The target was the NAC domain-containing protein from Leersia perrieri.

Target sequence: MSEFVFDRVPPKDTENLIHHADLYGGEPNDLAGMFAPVERCDNGDRFFFTSCKQHNESERKAGDGTWVRLSNMEVKNDEGVKVGETQSFRFKKDGMYTEWLMEEHHCAVQQAVASEEEPVICRMYML

Starting nanobody, numbered sequentially rather than by an antibody scheme: QVQLQESGGGLVQPGGSLRLSCAASGTDYVPLYMGWYRQAPGKERELVASIIFLFFKYYAESVEGRFTISRDNVKNTLYLQMNSLKPEDTAMYYCRDFLSDSWGQGTQVTVSS

Predicted structure:
Amino acid sequence: MSEFVFDRVPPKDTENLIHHADLYGGEPNDLAGMFAPVERCDNGDRFFFTSCKQHNESERKAGDGTWVRLSNMEVKNDEGVKVGETQSFRFKKDGMYTEWLMEEHHCAVQQAVASEEEPVICRMYML
Amino acid sequence: QVQLQESGGGLVQPGGSLRLSCAASGTDYVPLYMGWYRQAPGKERELVASIIFLFFKYYAESVEGRFTISRDNVKNTLYLQMNSLKPEDTAMYYCRDFLSDSWGQGTQVTVSS
């Protein structure tokens, strides 16, 4: 019944901070060369609105490397009600962890989806 | 098609506080990137604050430290807590969903003695 609405065309103004691109379709170094970080951010924060096909796994493949999950934390509002989850990842390539970090922000109230893909907002940054 | 409804505006004395609300409805999705704009008479509409998900917040310099944007995605409602209000904060305030480029009808805030 429900459809994802996250595939809408983004606003055109210069205040849009989210890139509509597949975070898992490239390695973080390549993505950083393609997408500008948020202005006035020390960690080079980049935000992506993307679909996660691997949400049931502890790893996310990207190019020749892998985002390895470090943590999964519940997000609760002021009333203690779960409203989402934040999963943290570190990029590993050639057997070595890199300095690239990623957070997946999952919304607890999303409608049921027709596929196993889950829309997420991702923050990509460096230590 | 998301529908946005603002509330909480009104007349307040300088130094006072108001809390604006923006209820989102009419769709199966959760608006994840939203903001508040304002337009004073004779001026251009300006971004006051925006929020990505629940955490990543932006504020215009003129309101930083006085205004707080927040969101409850279970209630599908965006908030703007406005403290230490000044006459220059007088404006029509609008909420916006950036992803659908949807706007509310606005709520008037008037700060005068």
């Amino acid at each position: 019944m429900s459809e994802f609405v996250f595939d809408r065309v983004p606003p055109k103004d210069t205040e849009n901070l989210i890139h509509h691109a597949d975070l898992y379709g490239g390695e973080p170094n390549d993505l950083a060369g393609m997408f500008a970080p948020v202005e006035r951010c020390d960690n080079g924060d980049r935000f992506f609105f993307t679909s996660c096909k691997q949400h049931n796994e502890s790893e996310r493949k990207a190019g020749d490397g892998t985002w390895v999950r470090l943590s999964n934390m519940e997000v609760k509002n002021d009333e203690g009600v779960k409203v989402g989850e934040t999963q943290s990842f570190r990029f590993k390539k050639d057997g070595m962890y890199t300095e690239w970090l990623m957070e997946e922000h999952h919304c607890a109230v999303q409608q049921a989806v027709a596929s196993e893909e889950e829309p997420v907002i991702c923050r990509m940054y460096m230590l | 098609q998301v529908q946005l409804q603002e509330s909480g505006g009104g007349l307040v004395q300088p130094g006072g506080s108001l809390r604006l609300s923006c209820a989102a409805s009419g769709t199966d999705y959760v608006p994840l990137y939203m903001g508040w704009y304002r337009q004073a008479p004779g001026k251009e509409r300006e971004l006051v604050a925006s929020i990505i998900f629940l955490f990543f917040k932006y504020y215009a310099e003129s309101v930083e430290g006085r205004f707080t944007i927040s969101r409850d995605n279970v209630k599908n409602t965006l908030y703007l807590q406005m403290n230490s209000l000044k006459p220059e904060d007088t404006a029509m305030y609008y909420c916006r969903d950036f992803l659908s480029d949807s706007w509310g009808q606005g709520t008037q805030v008037t700060v005068s003695s």

All structures and binding effects described here were computed, not measured.

## Round 1: positions 29 and 54

Mutating the binder's Tyr29 to Phe in CDR1 and Leu54 to Lys in CDR2 gave a predicted loss, so the starting design remained the running best. Tyr29 had made no consistent contact, while Leu54 had grazed target Val75 and Val83. The mutant could not be placed reliably. A charge beside those valines may have been unfavorable, but neither mutation was tested alone.

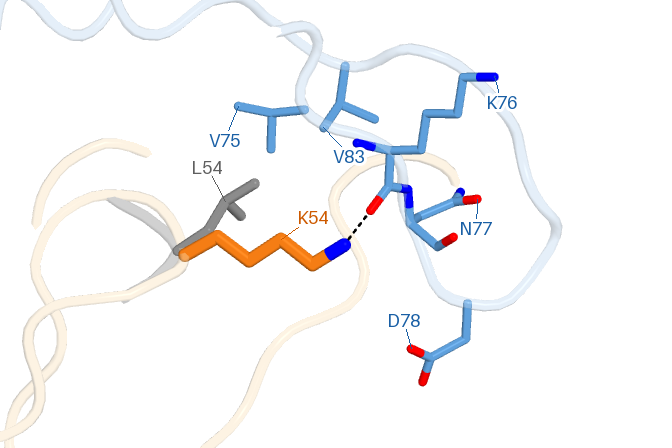
Leu54 to Lys near target Val75 and Val83, with the old side chain gray, the new one orange and target residues blue. The close-ups each come from a single predicted structure, whose polar contacts are dashed; only those that persist from model to model count as bonds in the text.

## Round 2: positions 32 and 55

Leu32 to Met in CDR1 and Phe55 to Leu in CDR2 left predicted binding about the same and were not kept. Met32 retained leucine's contact with target Ile121 and added Cys107, whereas Leu55 gave up the ring's packing against target Val75 and His105. The binder shifted, and its Tyr33 lost a hydrogen bond to the backbone of target Glu15. These changes may have offset one another.

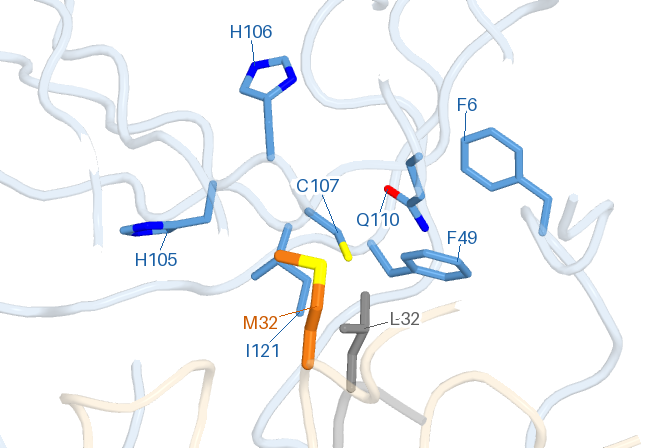
Leu32 to Met beside target Phe49, Cys107 and Ile121.

## Round 3: positions 33 and 56

Tyr33 to Ile in CDR1 and Phe56 to Gln in CDR2 weakened predicted binding and were dropped. Tyr33 had lain against target Asn16, Leu17 and Ile18, hydrogen bonding to the backbone of Glu15 and Leu17. Phe56 had rested on target Phe47, His105 and Arg123. No dependable arrangement emerged for the mutant, plausibly because two well-engaged rings were removed at once.

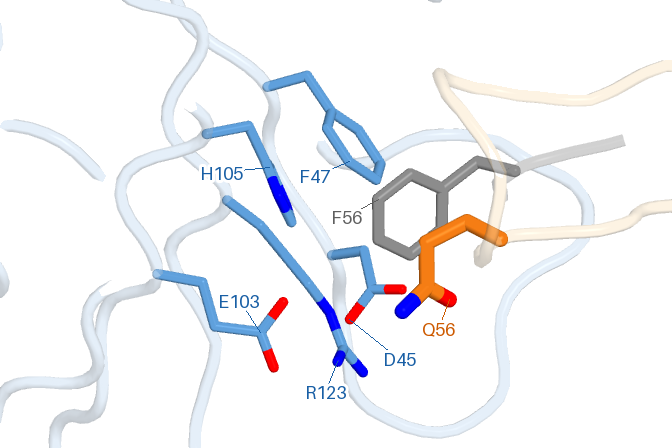
Phe56 to Gln facing target Phe47, His105 and Arg123.

## Round 4: positions 56 and 96

With Phe56 to Thr and the CDR3 mutation Arg96 to Tyr, predicted binding was weaker, and the starting design stood. Threonine is too short to cover the surface that Phe56 had, and tyrosine cannot reproduce Arg96's salt bridge to target Asp13. Either could have mattered, but the modelled complex was too uncertain to show new contacts.

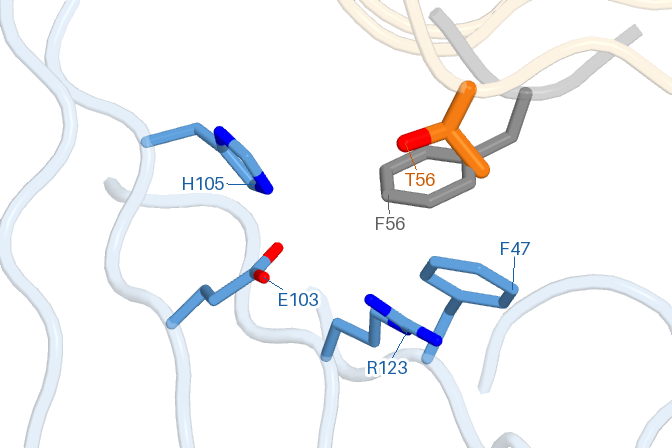
Phe56 to Thr near target Phe47, Glu103, His105 and Arg123.

## Round 5: positions 56 and 58

Phe56 to Tyr and Tyr58 to Phe, both in CDR2, produced a predicted gain and entered the running best. Tyr56 preserved the ring's packing on target Phe47, His105 and Arg123, added Phe6, and hydrogen bonded to Glu103 and His105. Position 58 went from no consistent contact to brushing target Phe6 and Phe47.

As the binder resettled, its Phe53 reached target His106 and its Tyr33 left target Asn16. A hydroxyl meeting polar partners at position 56 is a plausible explanation, although the two mutations were not separated.

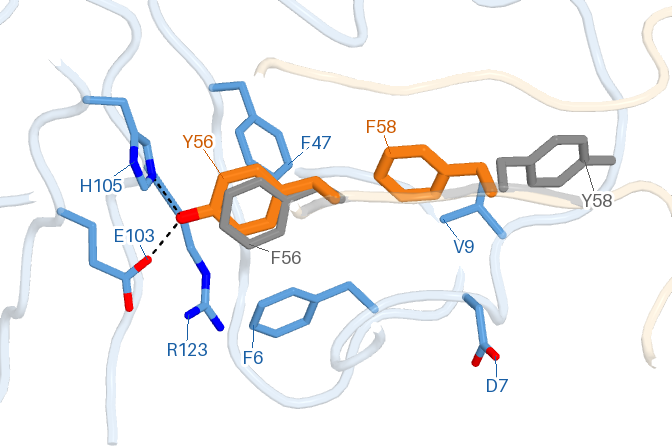
Phe56 to Tyr and Tyr58 to Phe among target Phe6, Phe47, Glu103 and His105.

## Round 6: positions 58 and 59

Changing Phe58 to Lys and Tyr59 to Phe in CDR2 brought a predicted loss, and neither was retained. Lys58 lost the light contacts with target Phe6 and Phe47, and Phe59 lost tyrosine's packing against target Asp7. In the shifted complex, binder Phe98 met target Thr14, apparently too little to compensate.

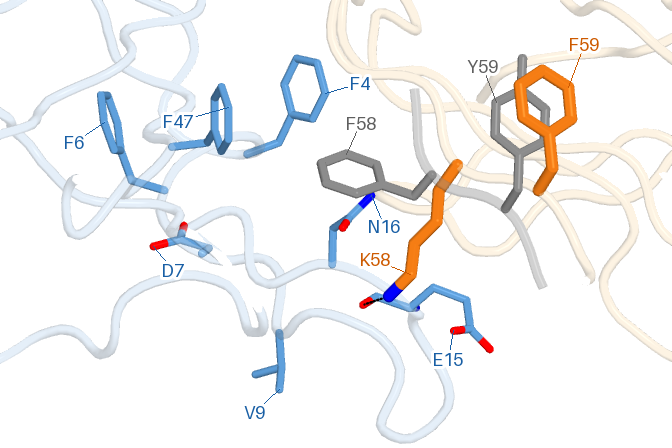
Phe58 to Lys and Tyr59 to Phe near target Phe6, Asp7 and Phe47.

## Round 7: positions 29 and 30

After Tyr29 to Phe and Val30 to Leu in CDR1, predicted binding was stronger, and both were carried forward. Position 29 lost only a glancing contact with target Gln111. Val30 had touched target Cys107; Leu30 instead reached target Phe49 and Pro119, suggesting that a longer hydrophobic side chain suited this nonpolar patch. Binder Pro31 replaced binder Asn73 against target Cys107, and binder Phe53 picked up target Val75.

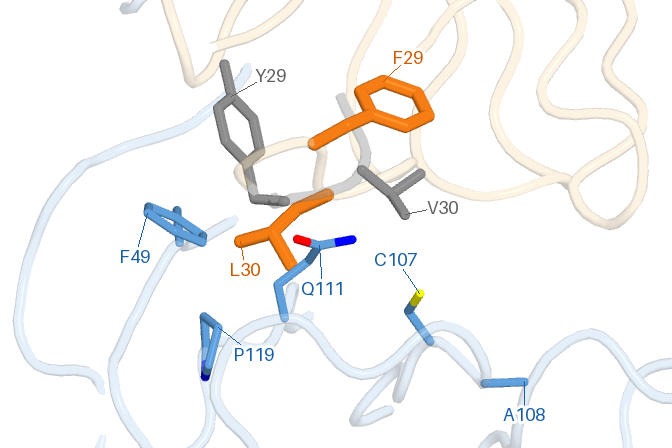
Val30 to Leu and Tyr29 to Phe beside target Phe49, Cys107, Gln111 and Pro119.

## Round 8: positions 59 and 96

Tyr59 to Met and Arg96 to Asn made predicted binding weaker, leaving the running best unchanged. By this stage neither position held a consistent contact with the target, and neither replacement made one. The binder moved, but the contacts did not explain the loss.

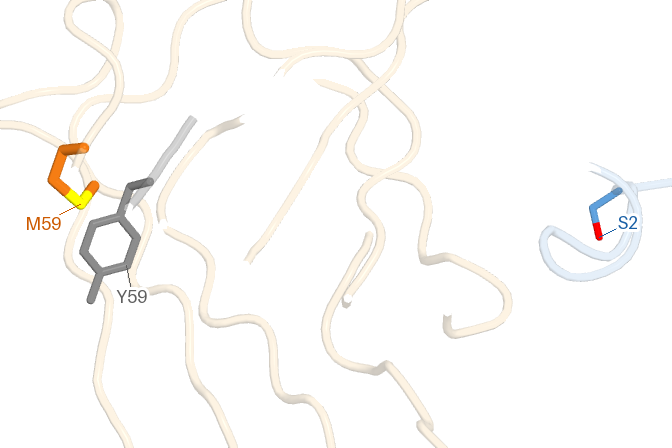
Tyr59 to Met with target Ser2.

## Round 9: position 54

Leu54 to Pro, alone, gave a predicted gain and joined the running best. Where leucine had only skimmed target Val75 and Val83, proline packed against Val75 and His105. The binder shifted: its Phe53 traded target Val75 for Val83, and its Phe55 left target His105. Proline's compact ring and restricted backbone may have seated CDR2 better against these target strands.

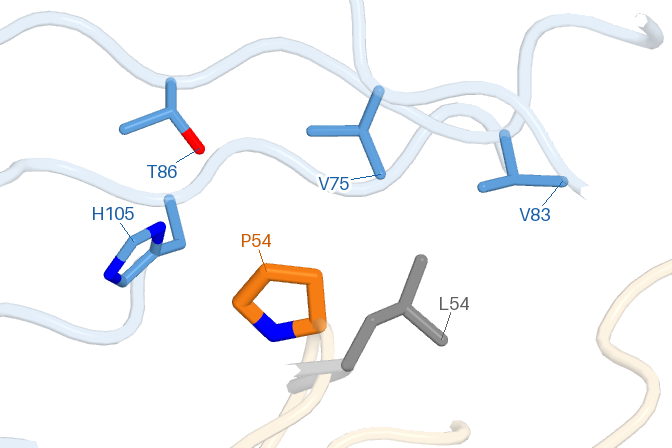
Leu54 to Pro beside target Val75, Val83 and His105.

## Round 10: positions 33 and 56

Tyr33 to Phe together with Tyr56 to Arg resulted in a predicted loss, and both tyrosines stayed. Phe33 still touched target Leu17 and Ile18 and exchanged Asn16 for Thr14, but had no hydroxyl for the Leu17 backbone. Arg56 kept only target Phe47, losing the hydrogen bonds to Glu103 and His105 and the packing on His105 and Arg123.

The repositioned binder lost some other contacts and gained others, including a salt bridge from its Arg96 to target Asp13. The missing tyrosine hydrogen bonds probably contributed to the result.

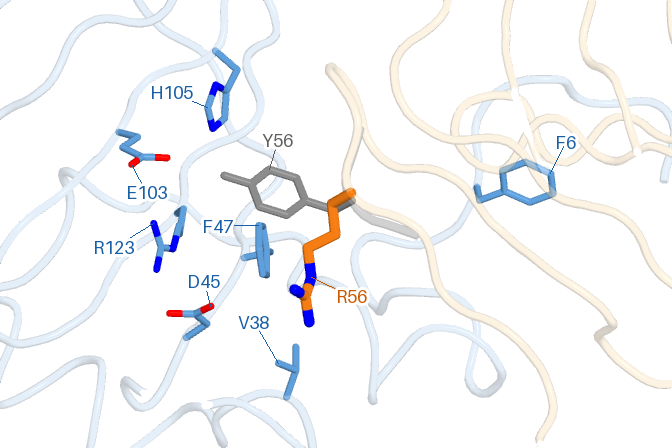
Tyr56 to Arg among target Phe47, Glu103, His105 and Arg123.

## Round 11: positions 57 and 96

Lys57 to Phe in CDR2 and Arg96 to Leu in CDR3 strengthened predicted binding, giving a new running best. Position 57 had no stable contact before or after. Arg96 had been grazing target Glu15, whereas Leu96 settled against target Pro11, a suitable nonpolar partner.

A shift also brought in more of the framework: binder Gln39 met target Phe6, and binder Arg45 hydrogen bonded to the backbone of target Asp7 and Val9. This wider interface may explain the gain, which belonged to the pair.

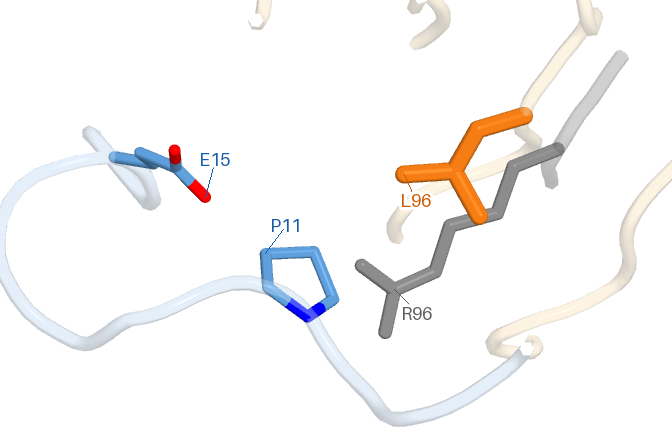
Arg96 to Leu near target Pro11 and Glu15.

## Round 12: positions 56 and 58

Tyr56 to Leu and Phe58 to Asp caused a large predicted loss and were discarded. Tyr56 had supplied both ring packing and hydrogen bonds, and Phe58 by now lay against target Leu17, Val38 and Phe47. The mutant had no trustworthy placement. Leucine cannot make those side-chain hydrogen bonds, and aspartate would put a charge on a hydrophobic patch, so both were plausible causes.

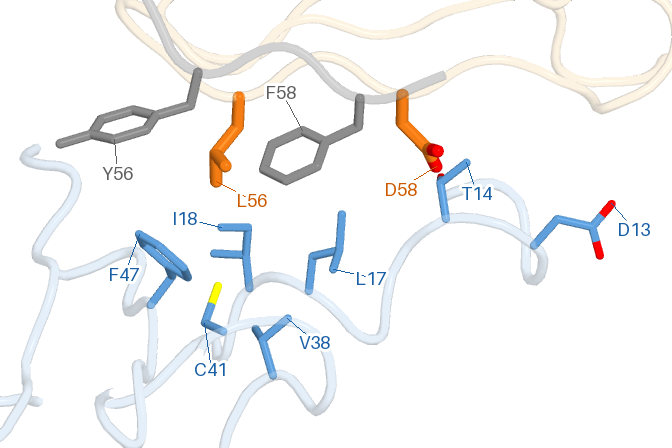
Tyr56 to Leu and Phe58 to Asp near target Leu17, Val38 and Phe47.

## Round 13: positions 52 and 96

With Ile52 to Pro in CDR2 and Leu96 to Phe, predicted binding was far weaker, and the running best stood. Ile52 had packed against target Leu17, Ile18 and Phe47, and Leu96 against target Pro11. The new complex was too uncertain to interpret. Proline may have distorted the start of CDR2, or phenylalanine may have been too bulky at position 96.

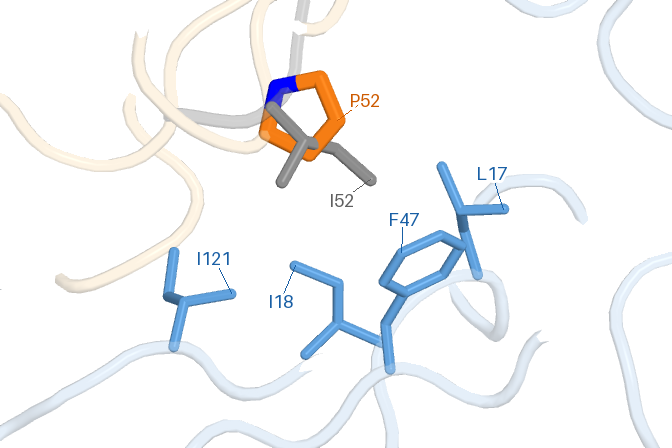
Ile52 to Pro beside target Leu17, Ile18, Phe47 and Ile121.

## Round 14: position 33

The single mutation Tyr33 to Leu led to a large predicted loss and was not kept. Leucine retained contact with target Ile18 but lost the packing on Leu17 and the hydrogen bonds to the Glu15 and Leu17 backbone. Binder Tyr37 also parted from target Glu15, and binder Pro31 from target Val109, although binder Phe98 reached target Leu17. The target loop around Leu17 appeared to need tyrosine's combination of reach, flat ring and hydroxyl.

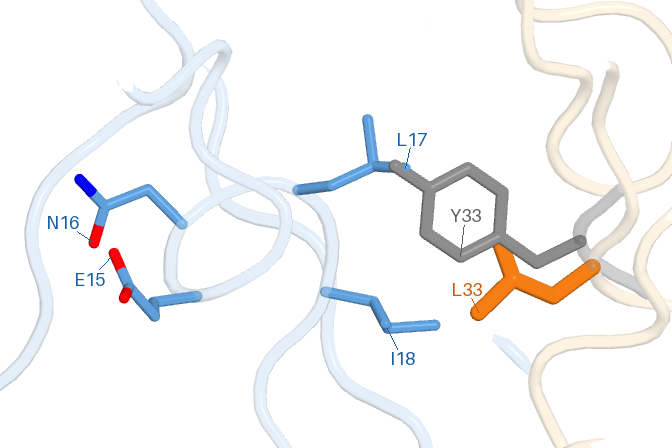
Tyr33 to Leu against target Glu15, Asn16, Leu17 and Ile18.

## Round 15: position 55

Phe55 to Asp left predicted binding essentially unchanged, so phenylalanine stayed. Aspartate gave up the contact with target Val75, while binder Phe98 gained target Asn16 and binder Leu30 lost target Pro119. Tolerance of such a different side chain, consistent with round 2, suggested that position 55 contributed little.

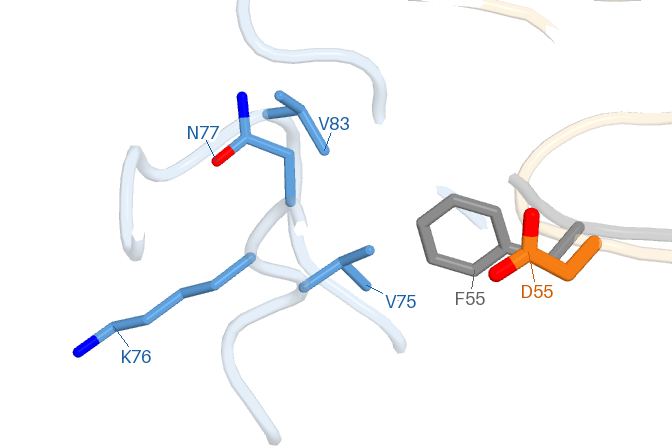
Phe55 to Asp near target Val75, Lys76, Asn77 and Val83.

## Round 16: positions 32 and 99

Leu32 to Val in CDR1 and Leu99 to Ile in CDR3 made predicted binding far weaker and were rejected. The shorter Val32 held target Cys107 and Ile121 but no longer reached Phe49, which binder position 99 touched both before and after. Binder Leu30 lost target Pro119, and binder Pro31 lost target Cys107 and Val109. Looser CDR1 packing may explain the result, though a cost from Ile99 could not be excluded.

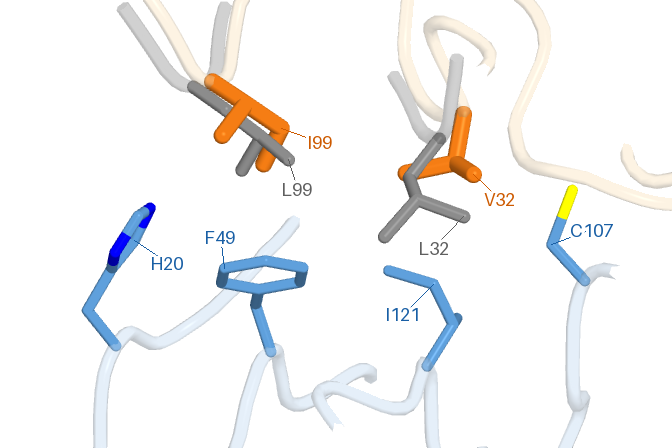
Leu32 to Val and Leu99 to Ile around target His20, Phe49, Cys107 and Ile121.

## The resulting design and what the predictions favor

The best design overall came from round 11: QVQLQESGGGLVQPGGSLRLSCAASGTDFLPLYMGWYRQAPGKERELVASIIFPFYFFYAESVEGRFTISRDNVKNTLYLQMNSLKPEDTAMYYCLDFLSDSWGQGTQVTVSS

It carried Tyr29 to Phe, Val30 to Leu, Leu54 to Pro, Phe56 to Tyr, Lys57 to Phe, Tyr58 to Phe and Arg96 to Leu. Its predicted binding was far stronger than the starting design's, and its interface was modelled with confidence.

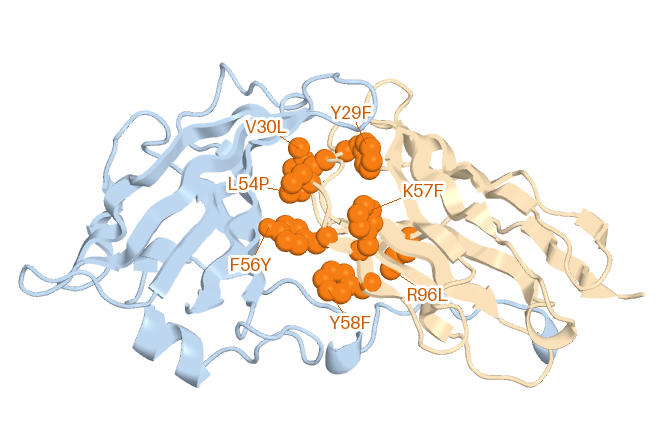
The whole final complex, with the target pale blue, the binder pale orange and side chains that differ from the start as orange spheres.

The predictions favor hydrophobic packing anchored by two binder tyrosines: Tyr33, bonding to the backbone of target Glu15 and Leu17, and Tyr56, bonding to target Glu103 and His105. Around them, they favor binder Ile52 and Phe58 against target Leu17 and Phe47, and binder Pro54 against target Val75 and His105. Leucines suit binder positions 30, 32 and 99, across target Phe49, Pro119 and Ile121, and position 96, beside target Pro11, where the framework also engages the target's N-terminal stretch. Binder position 55 appears tolerant.

The predictions argue against replacing either tyrosine, shortening binder Leu32, putting proline at position 52, or placing charge at 54 or 58. Of these preferences, only Tyr33, Pro54 and the tolerance at 55 were isolated by single mutations; the rest are inferred from pairs and modelled contacts.